# Sequence swaps in a nanobody against a MobA/MobL family protein

The target was a MobA/MobL family protein from Alphaproteobacteria, possibly a single domain of it.

Target sequence: MYERTGAVHDYTRKSDIQHSEIMAPEGAPDWSLDRPALWNAVEASERRKNAQLAREVQLALPRELDADRQIALLRGFVRDEFVSRGMAADFPLHDHTGDGQAQPNAHVMLTMRSIDKTGFGLKVRDWRR

Starting nanobody, numbered sequentially along the chain: QVQLVESGGGLVRTGGSLRLSCAASGSISSDTTIKWYRQAPGLQREWIATISSYGILAYASSVEGRFTGSRENEETVYLYLNNLEPEDTAVYYCEVVDKEKKEYYWGQGTQVTVSS

Co-folded model of the target and the binder:
Amino acid sequence: MYERTGAVHDYTRKSDIQHSEIMAPEGAPDWSLDRPALWNAVEASERRKNAQLAREVQLALPRELDADRQIALLRGFVRDEFVSRGMAADFPLHDHTGDGQAQPNAHVMLTMRSIDKTGFGLKVRDWRR
Amino acid sequence: QVQLVESGGGLVRTGGSLRLSCAASGSISSDTTIKWYRQAPGLQREWIATISSYGILAYASSVEGRFTGSRENEETVYLYLNNLEPEDTAVYYCEVVDKEKKEYYWGQGTQVTVSS
Repeated sequence: MYERTGAVHDYTRKSDIQHSEIMAPEGAPDWSLDRPALWNAVEASERRKNAQLAREVQLALPRELDADRQIALLRGFVRDEFVSRGMAADFPLHDHTGDGQAQPNAHVMLTMRSIDKTGFGLKVRDWRR
Repeated sequence: QVQLVESGGGLVRTGGSLRLSCAASGSISSDTTIKWYRQAPGLQREWIATISSYGILAYASSVEGRFTGSRENEETVYLYLNNLEPEDTAVYYCEVVDKEKKEYYWGQGTQVTVSS
């Protein structure tokens, strides 16, 4: 669970990042594709001090695929499962080598609210279906 | 019609492990997605894992690093539960999703109880 801490998160500072992307619904404003702008807007849109600002999903990708195929698979999954429901998704792809083996994974950060040309809408409640 | 049966639940101590199974009475197409949920007493059902037909495994952050899903074959899917904590006590359910037909098949659930 991503909670407001008063600090800006910068997921691109991890040394093992292979790919980093924000995907948003068709028609979303251009600012939603800019990482600082998106997450500052999310923080501003939530009134409660300890409000949940984002949803997090951990994805494990097939390590037998090369990086281009992993990215393609990841993008398709994120589009089909999350962005299609109106959320913006910020997803760095990591290749963690903790046990000496490649372990490609993505920490997908999702907005709580849908986003369209007018900005943030209602919270998305059935996002996991 | 496909019927699903979850099994493998039980009583374990904190730090223990279990393997849950989701078995179909008929063949599950390789094109289907399997999802795992859990429901603790008095709480809403919580999504915890997805085993996609495309080879992506998705996990809720509450179980990340501790739970691992796998597809054994066209009839059986596993969820490995490791480093269990009392907060993991719940009934665990599997769901098969056929998005093209908008058909969803559920199992009856299997109880997992984690004692201190």

All structures and effects on binding described here were computed predictions, not measurements.

## Trial 1. Position 56

The first swap put tyrosine in place of the nanobody's Ile56, a CDR2 residue that nestled against the target's Leu59, Leu61, Leu73 and Phe77. It was predicted to diminish binding sharply. No reliable complex emerged, so the tyrosine's contacts were unknown. A long aromatic side chain was probably too large for this hydrophobic pocket. The starting sequence remained the working design.

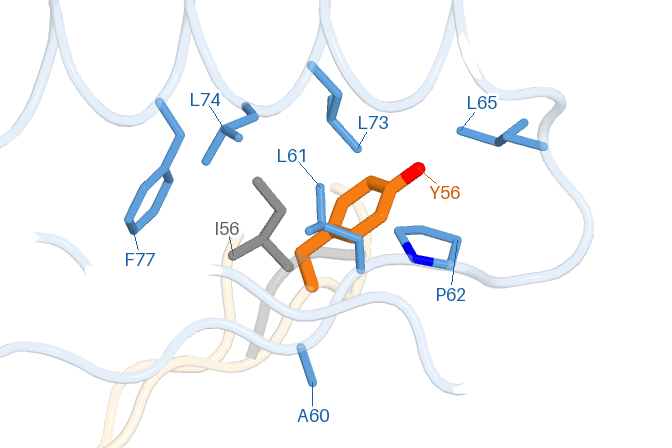
Tyrosine in place of Ile56, overlaid on the earlier pose near the target's Leu61, Leu73 and Phe77, with the old side chain gray, the new one orange and target residues blue. Here and below, any dashes link polar atoms that lie close in one sampled model; the description keeps to bonds found in a majority of the models.

## Trial 2. Positions 32, 54 and 56

The nanobody received proline in place of Thr32, glutamate in place of Tyr54 and valine in place of Ile56. Thr32, in CDR1, had no consistent target contact, Tyr54 in CDR2 leaned on the target's Leu73, and Ile56 occupied the pocket.

The combination was expected to hurt badly and was dropped. Its placement on the target was uncertain. A charge beside a hydrophobic surface could have been costly, as could a proline constraining CDR1, but no single swap could be blamed.

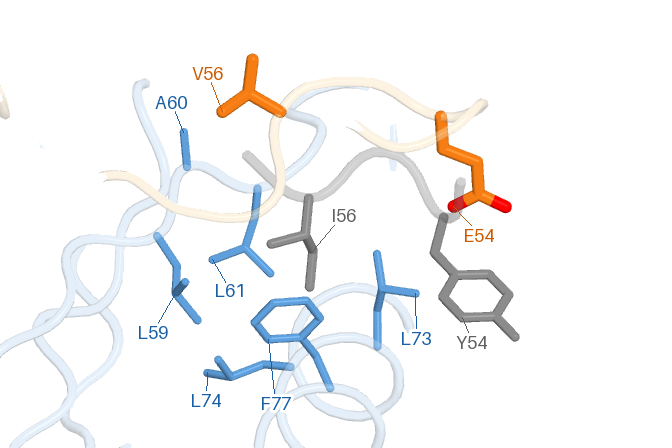
Valine in place of Ile56 and glutamate in place of Tyr54, overlaid on the earlier pose near the target's Leu59, Leu61, Leu73 and Phe77.

## Trial 3. Position 58

Glutamine went in place of the nanobody's Ala58, whose methyl group rested on the target's Phe77. The prediction was for greatly diminished binding, with no dependable pose. Glutamine probably needed more room than was available, and its amide would have found few polar partners against an aromatic ring. Alanine stayed.

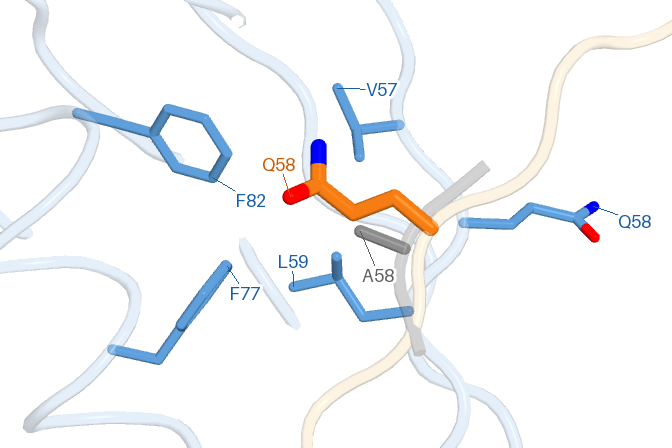
Glutamine in place of Ala58, with the target's Val57, Leu59, Phe77 and Phe82.

## Trial 4. Position 57

This trial put alanine in place of the nanobody's Leu57, a CDR2 residue whose backbone hydrogen-bonded to that of the target's Ala60. The swap was predicted to boost binding substantially, and it entered the working design.

The backbone bond survived. Elsewhere, the nanobody's Lys35 now packed against the target's Arg128, and its Tyr54 reached the target's Phe77. Because position 57 bound through its main chain, leucine's side chain may have offered little while keeping the loop from settling.

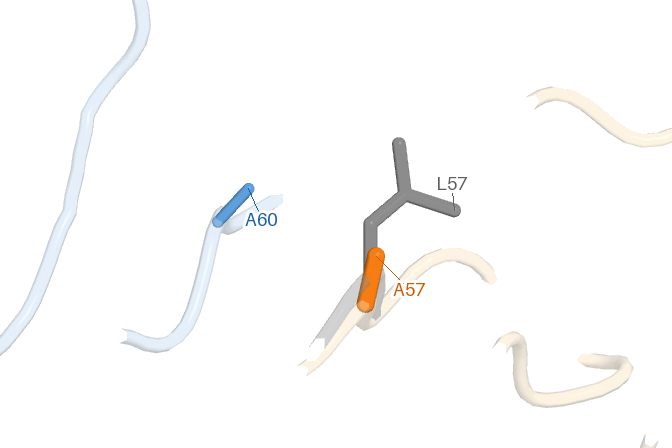
Alanine in place of Leu57, beside the target's Ala60.

## Trial 5. Position 56

Valine was tried alone in place of the nanobody's Ile56, which sat among the target's Leu59, Leu61, Leu73 and Phe77. This was expected to help, and valine joined Ala57 in the working design.

Valine touched the same residues, although the nanobody's Lys35 stopped packing against the target's Arg128. The contacts alone did not explain the gain. Valine is branched and hydrophobic like isoleucine but one carbon smaller, so it may have suited a tight pocket, a reading consistent with the tyrosine result.

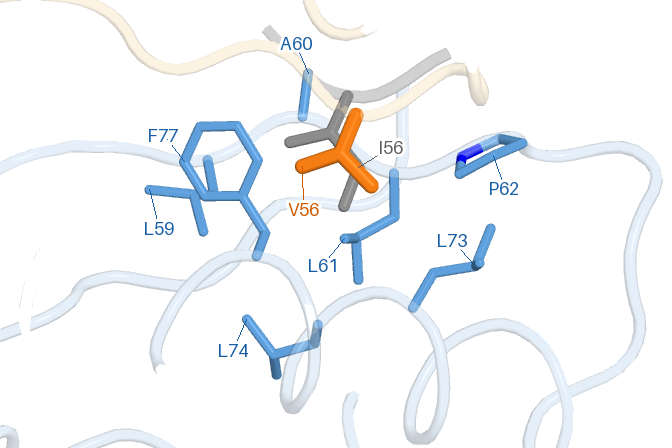
Valine in place of Ile56, among the target's Leu59, Leu61, Leu73 and Phe77.

## Trial 6. Positions 32, 57 and 100

Three nanobody swaps came together: valine in place of Thr32, isoleucine in place of Ala57 and threonine in place of Glu100 in CDR3. Of the old residues, only Ala57 had a lasting target contact, its backbone bond to Ala60.

Predicted binding received a boost, and all three were carried forward. Ile57 kept the backbone bond, while Val32 and Thr100 remained without stable target contacts. Isoleucine branches at its beta carbon and favors extended backbones, which might have supported pairing with the target's strand. The credit, however, belonged to the set as a whole.

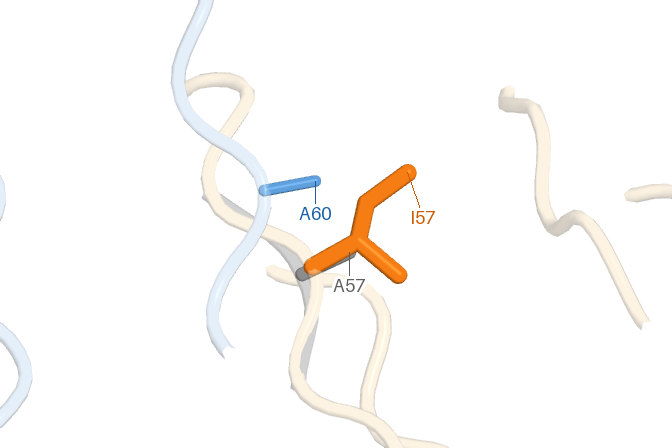
Isoleucine in place of Ala57, beside the target's Ala60.

## Trial 7. Positions 56, 57 and 95

The nanobody took isoleucine in place of Val56, proline in place of Ile57 and glutamine in place of Glu95. Val56 had filled the pocket, Ile57 had paired with the target's Ala60, and Glu95 in CDR3 had formed a salt bridge with the target's Arg129.

Together they were expected to hurt severely, and none was kept. The complex could not be modelled with confidence. Proline lacks the backbone NH used in strand pairing, glutamine cannot form a salt bridge, and isoleucine adds bulk, so any of them might have contributed.

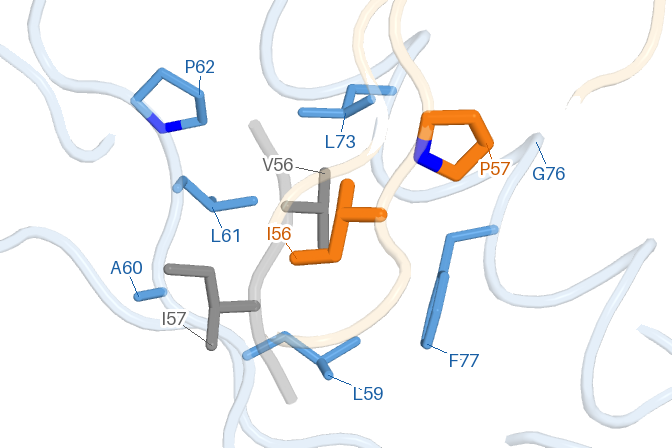
Isoleucine in place of Val56 and proline in place of Ile57, near the target's Leu59, Ala60, Leu61 and Phe77.

## Trial 8. Position 57

Leucine went in place of the nanobody's Ile57, the backbone partner of the target's Ala60. The swap was predicted to diminish binding, so isoleucine stayed.

The hydrogen bond persisted, but the nanobody's Val56 and Ala58 both lost touch with the target's Leu59. Leucine and isoleucine are isomers, which pointed to shape more than size. Leucine had now fared worse than both alanine and isoleucine, perhaps because its more distant branch shifted this stretch of CDR2.

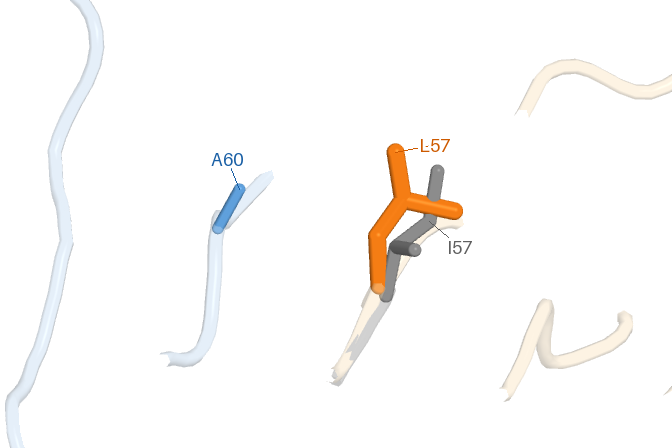
Leucine in place of Ile57, beside the target's Ala60.

## Trial 9. Position 56

The only swap here was isoleucine in place of the nanobody's Val56, which contacted the target's Leu59, Leu61, Leu73 and Phe77. It was expected to hurt a great deal, and valine was retained.

Isoleucine reached the same pocket residues, but the surroundings changed. The nanobody's Ala58 left the target's Leu59, and its Lys35 lost a hydrogen bond to the backbone of the target's Arg128, although its Tyr37 gained packing on that arginine. One extra carbon seemed enough to disturb the seating of the wider interface.

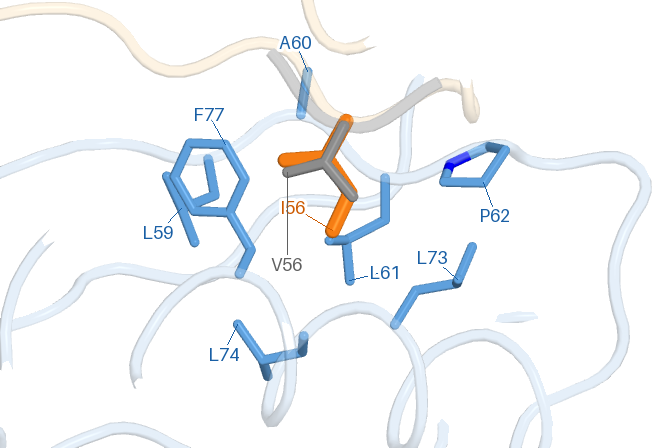
Isoleucine in place of Val56, among the target's Leu59, Leu61, Leu73 and Phe77.

## Trial 10. Positions 54, 56 and 59

CDR2 received threonine in place of Tyr54, glutamate in place of Val56 and serine in place of Tyr59. Tyr54 had covered the target's Leu73 and Phe77, Val56 had occupied the pocket, and Tyr59 had made a backbone bond with the target's Gln58.

A steep drop in binding was predicted, and the variant was set aside. It had no well-defined position on the target. Burying a carboxylate among hydrophobic residues was a plausible cause, but its effect could not be separated from the loss of both aromatic rings.

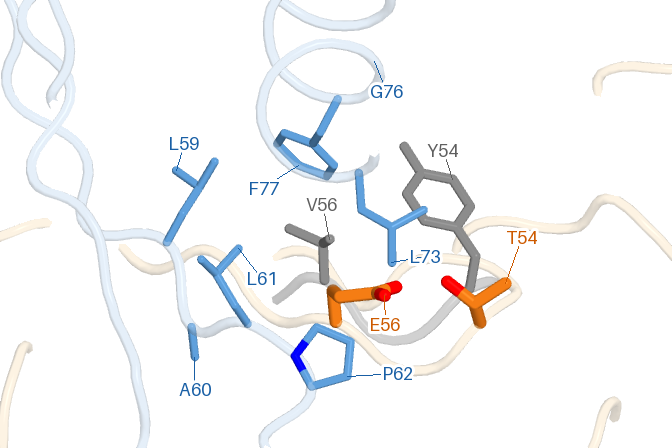
Glutamate in place of Val56 and threonine in place of Tyr54, overlaid on the earlier pose near the target's Leu59, Leu61, Leu73 and Phe77.

## Trial 11. Positions 34, 54 and 57

This nanobody carried threonine in place of Ile34, glutamate in place of Tyr54 and glycine in place of Ile57. Ile34, in CDR1, had no regular target contact, Tyr54 lay on the target's Leu73 and Phe77, and Ile57 paired with the target's Ala60.

The set was expected to hurt heavily and was not adopted. Glu54 touched the target's Leu73 but no longer Phe77, Gly57 kept the backbone bond, and Thr34 stayed off the interface. The nanobody's Val56 and Ala58 lost the target's Leu59, and its Lys35 lost the bond to the target's Arg128 backbone. Poorer hydrophobic cover, a more flexible CDR2 or a disturbed fold around position 34 could each have mattered.

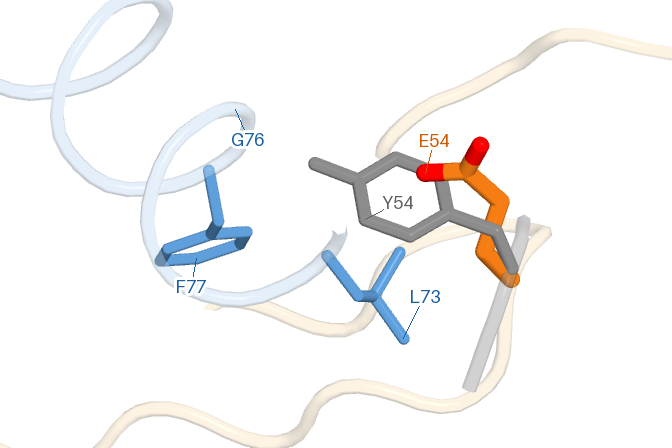
Glutamate in place of Tyr54, with the target's Leu73, Gly76 and Phe77.

## Trial 12. Position 35

Serine was put in place of the nanobody's Lys35. This CDR1 lysine formed a salt bridge with the target's Glu81 and hydrogen-bonded to the backbone of the target's Arg128 and Arg129, while lying near the like charge of the target's Arg85.

The swap was predicted to diminish binding, and the working design kept lysine. Serine managed only a hydrogen bond to the target's Arg128. Lysine's reach and charge apparently outweighed any repulsion from Arg85.

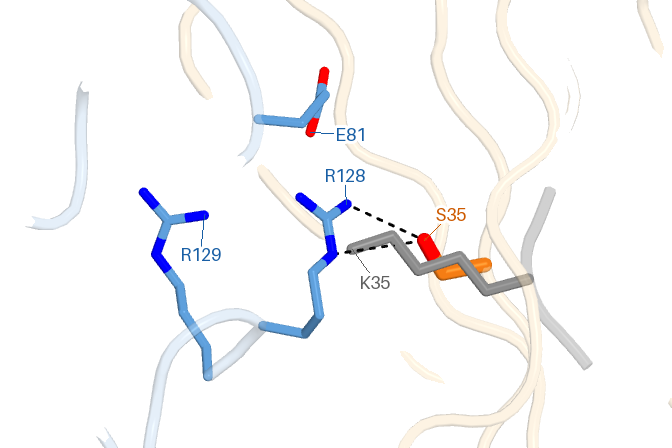
Serine in place of Lys35, with the target's Glu81, Arg128 and Arg129.

## Trial 13. Position 55

Isoleucine went in place of the nanobody's Gly55, a CDR2 residue that only grazed the target's Ala60, Leu61 and Pro62. A large loss of binding was predicted, with no trustworthy complex, so glycine remained. Light contact did not necessarily mean spare room. Isoleucine may have collided with the target, or the loop may have needed backbone angles that glycine adopts most easily.

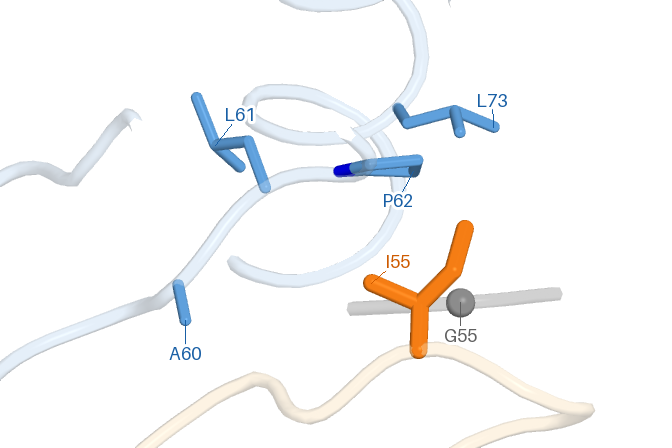
Isoleucine in place of Gly55, overlaid on the earlier pose near the target's Ala60, Leu61 and Pro62.

## Trial 14. Position 54

Aspartate was tried in place of the nanobody's Tyr54, whose ring lay against the target's Leu73 and Phe77. The swap was expected to hurt considerably and was discarded. No convincing pose was found. A short, charged side chain probably could not replace the ring's cover of this hydrophobic helix face. This single swap also made Glu54 a stronger suspect in trials 2 and 11.

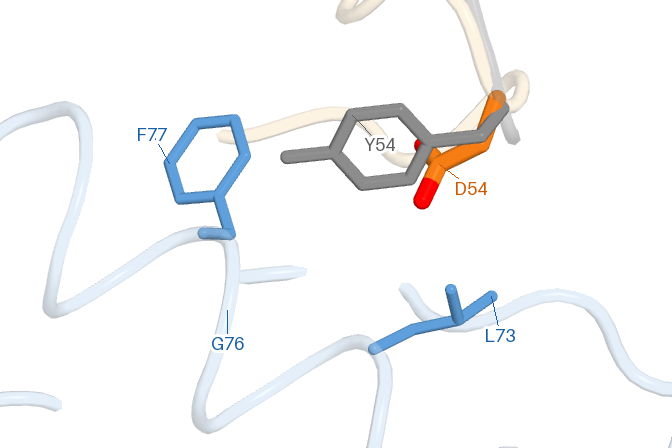
Aspartate in place of Tyr54, overlaid on the earlier pose near the target's Leu73, Gly76 and Phe77.

## Trial 15. Positions 35, 50 and 55

The nanobody received phenylalanine in place of Lys35, glycine in place of Thr50 and leucine in place of Gly55. Lys35 had linked the target's Glu81, Arg128 and Arg129, Thr50 in CDR2 had rested on the target's Phe77, and Gly55 had brushed the target's Ala60, Leu61 and Pro62.

Binding was predicted to diminish greatly, leaving the working design unchanged. The variant's pose was unresolved. Losing Lys35 and enlarging Gly55 both echoed earlier unfavorable swaps, while the effect of Gly50 alone remained unknown.

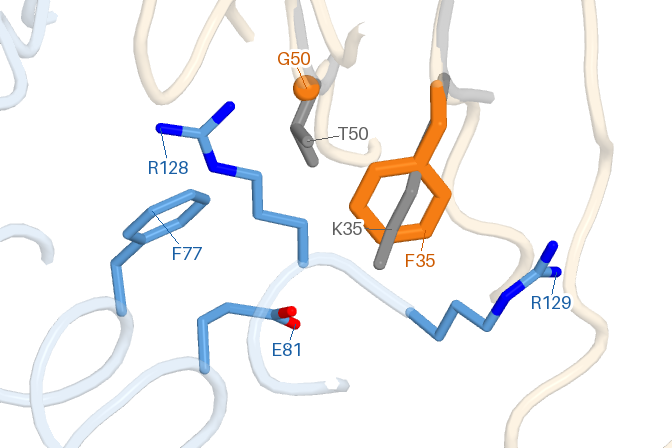
Phenylalanine in place of Lys35 and glycine in place of Thr50, overlaid on the earlier pose near the target's Phe77, Glu81, Arg128 and Arg129.

## The best design

The design from trial 6 was the best overall, with a confidently modelled interface and much better predicted binding than the start. It had valine in place of Thr32, valine in place of Ile56, isoleucine in place of Leu57 and threonine in place of Glu100.

Final nanobody: QVQLVESGGGLVRTGGSLRLSCAASGSISSDVTIKWYRQAPGLQREWIATISSYGVIAYASSVEGRFTGSRENEETVYLYLNNLEPEDTAVYYCEVVDKTKKEYYWGQGTQVTVSS

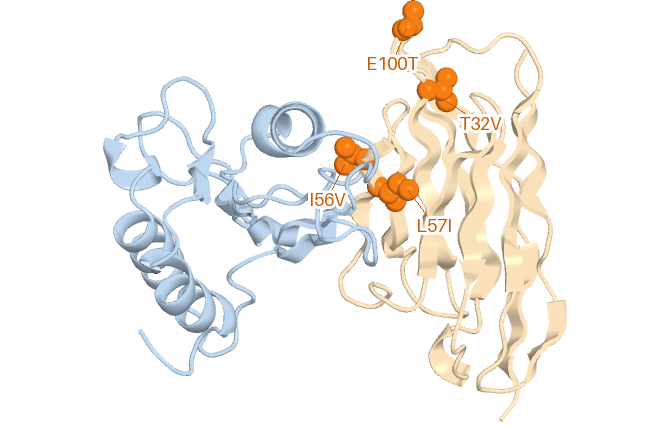
The whole final complex, with the target pale blue, the nanobody pale orange and the side chains that differ from the start as orange spheres.

## What the target wanted from a binder

The predictions favored a closely fitted CDR2 over the target's Leu59, Leu61, Leu73 and Phe77. On the nanobody, that meant a compact valine at 56, an aromatic tyrosine at 54, glycine at 55 and a small alanine at 58. Nanobody positions 57 and 59 paired through their backbones with the target's Ala60 and Gln58, and both alanine and isoleucine were preferred to leucine at 57.

Around this core, the favored design met the target's Glu81 with Lys35 and Lys99, met the target's Arg129 with Glu95, and laid framework Trp47 against the target's Val57, Trp127 and Arg128. Of these nanobody residues, only Lys35 was tested by a single swap.

The predictions argued against extra bulk at nanobody positions 55, 56 and 58, an acidic residue at 54, and giving up the long, positive side chain at 35. Proline or glycine at 57 and a charge at 56 also looked risky, although they appeared only in combinations.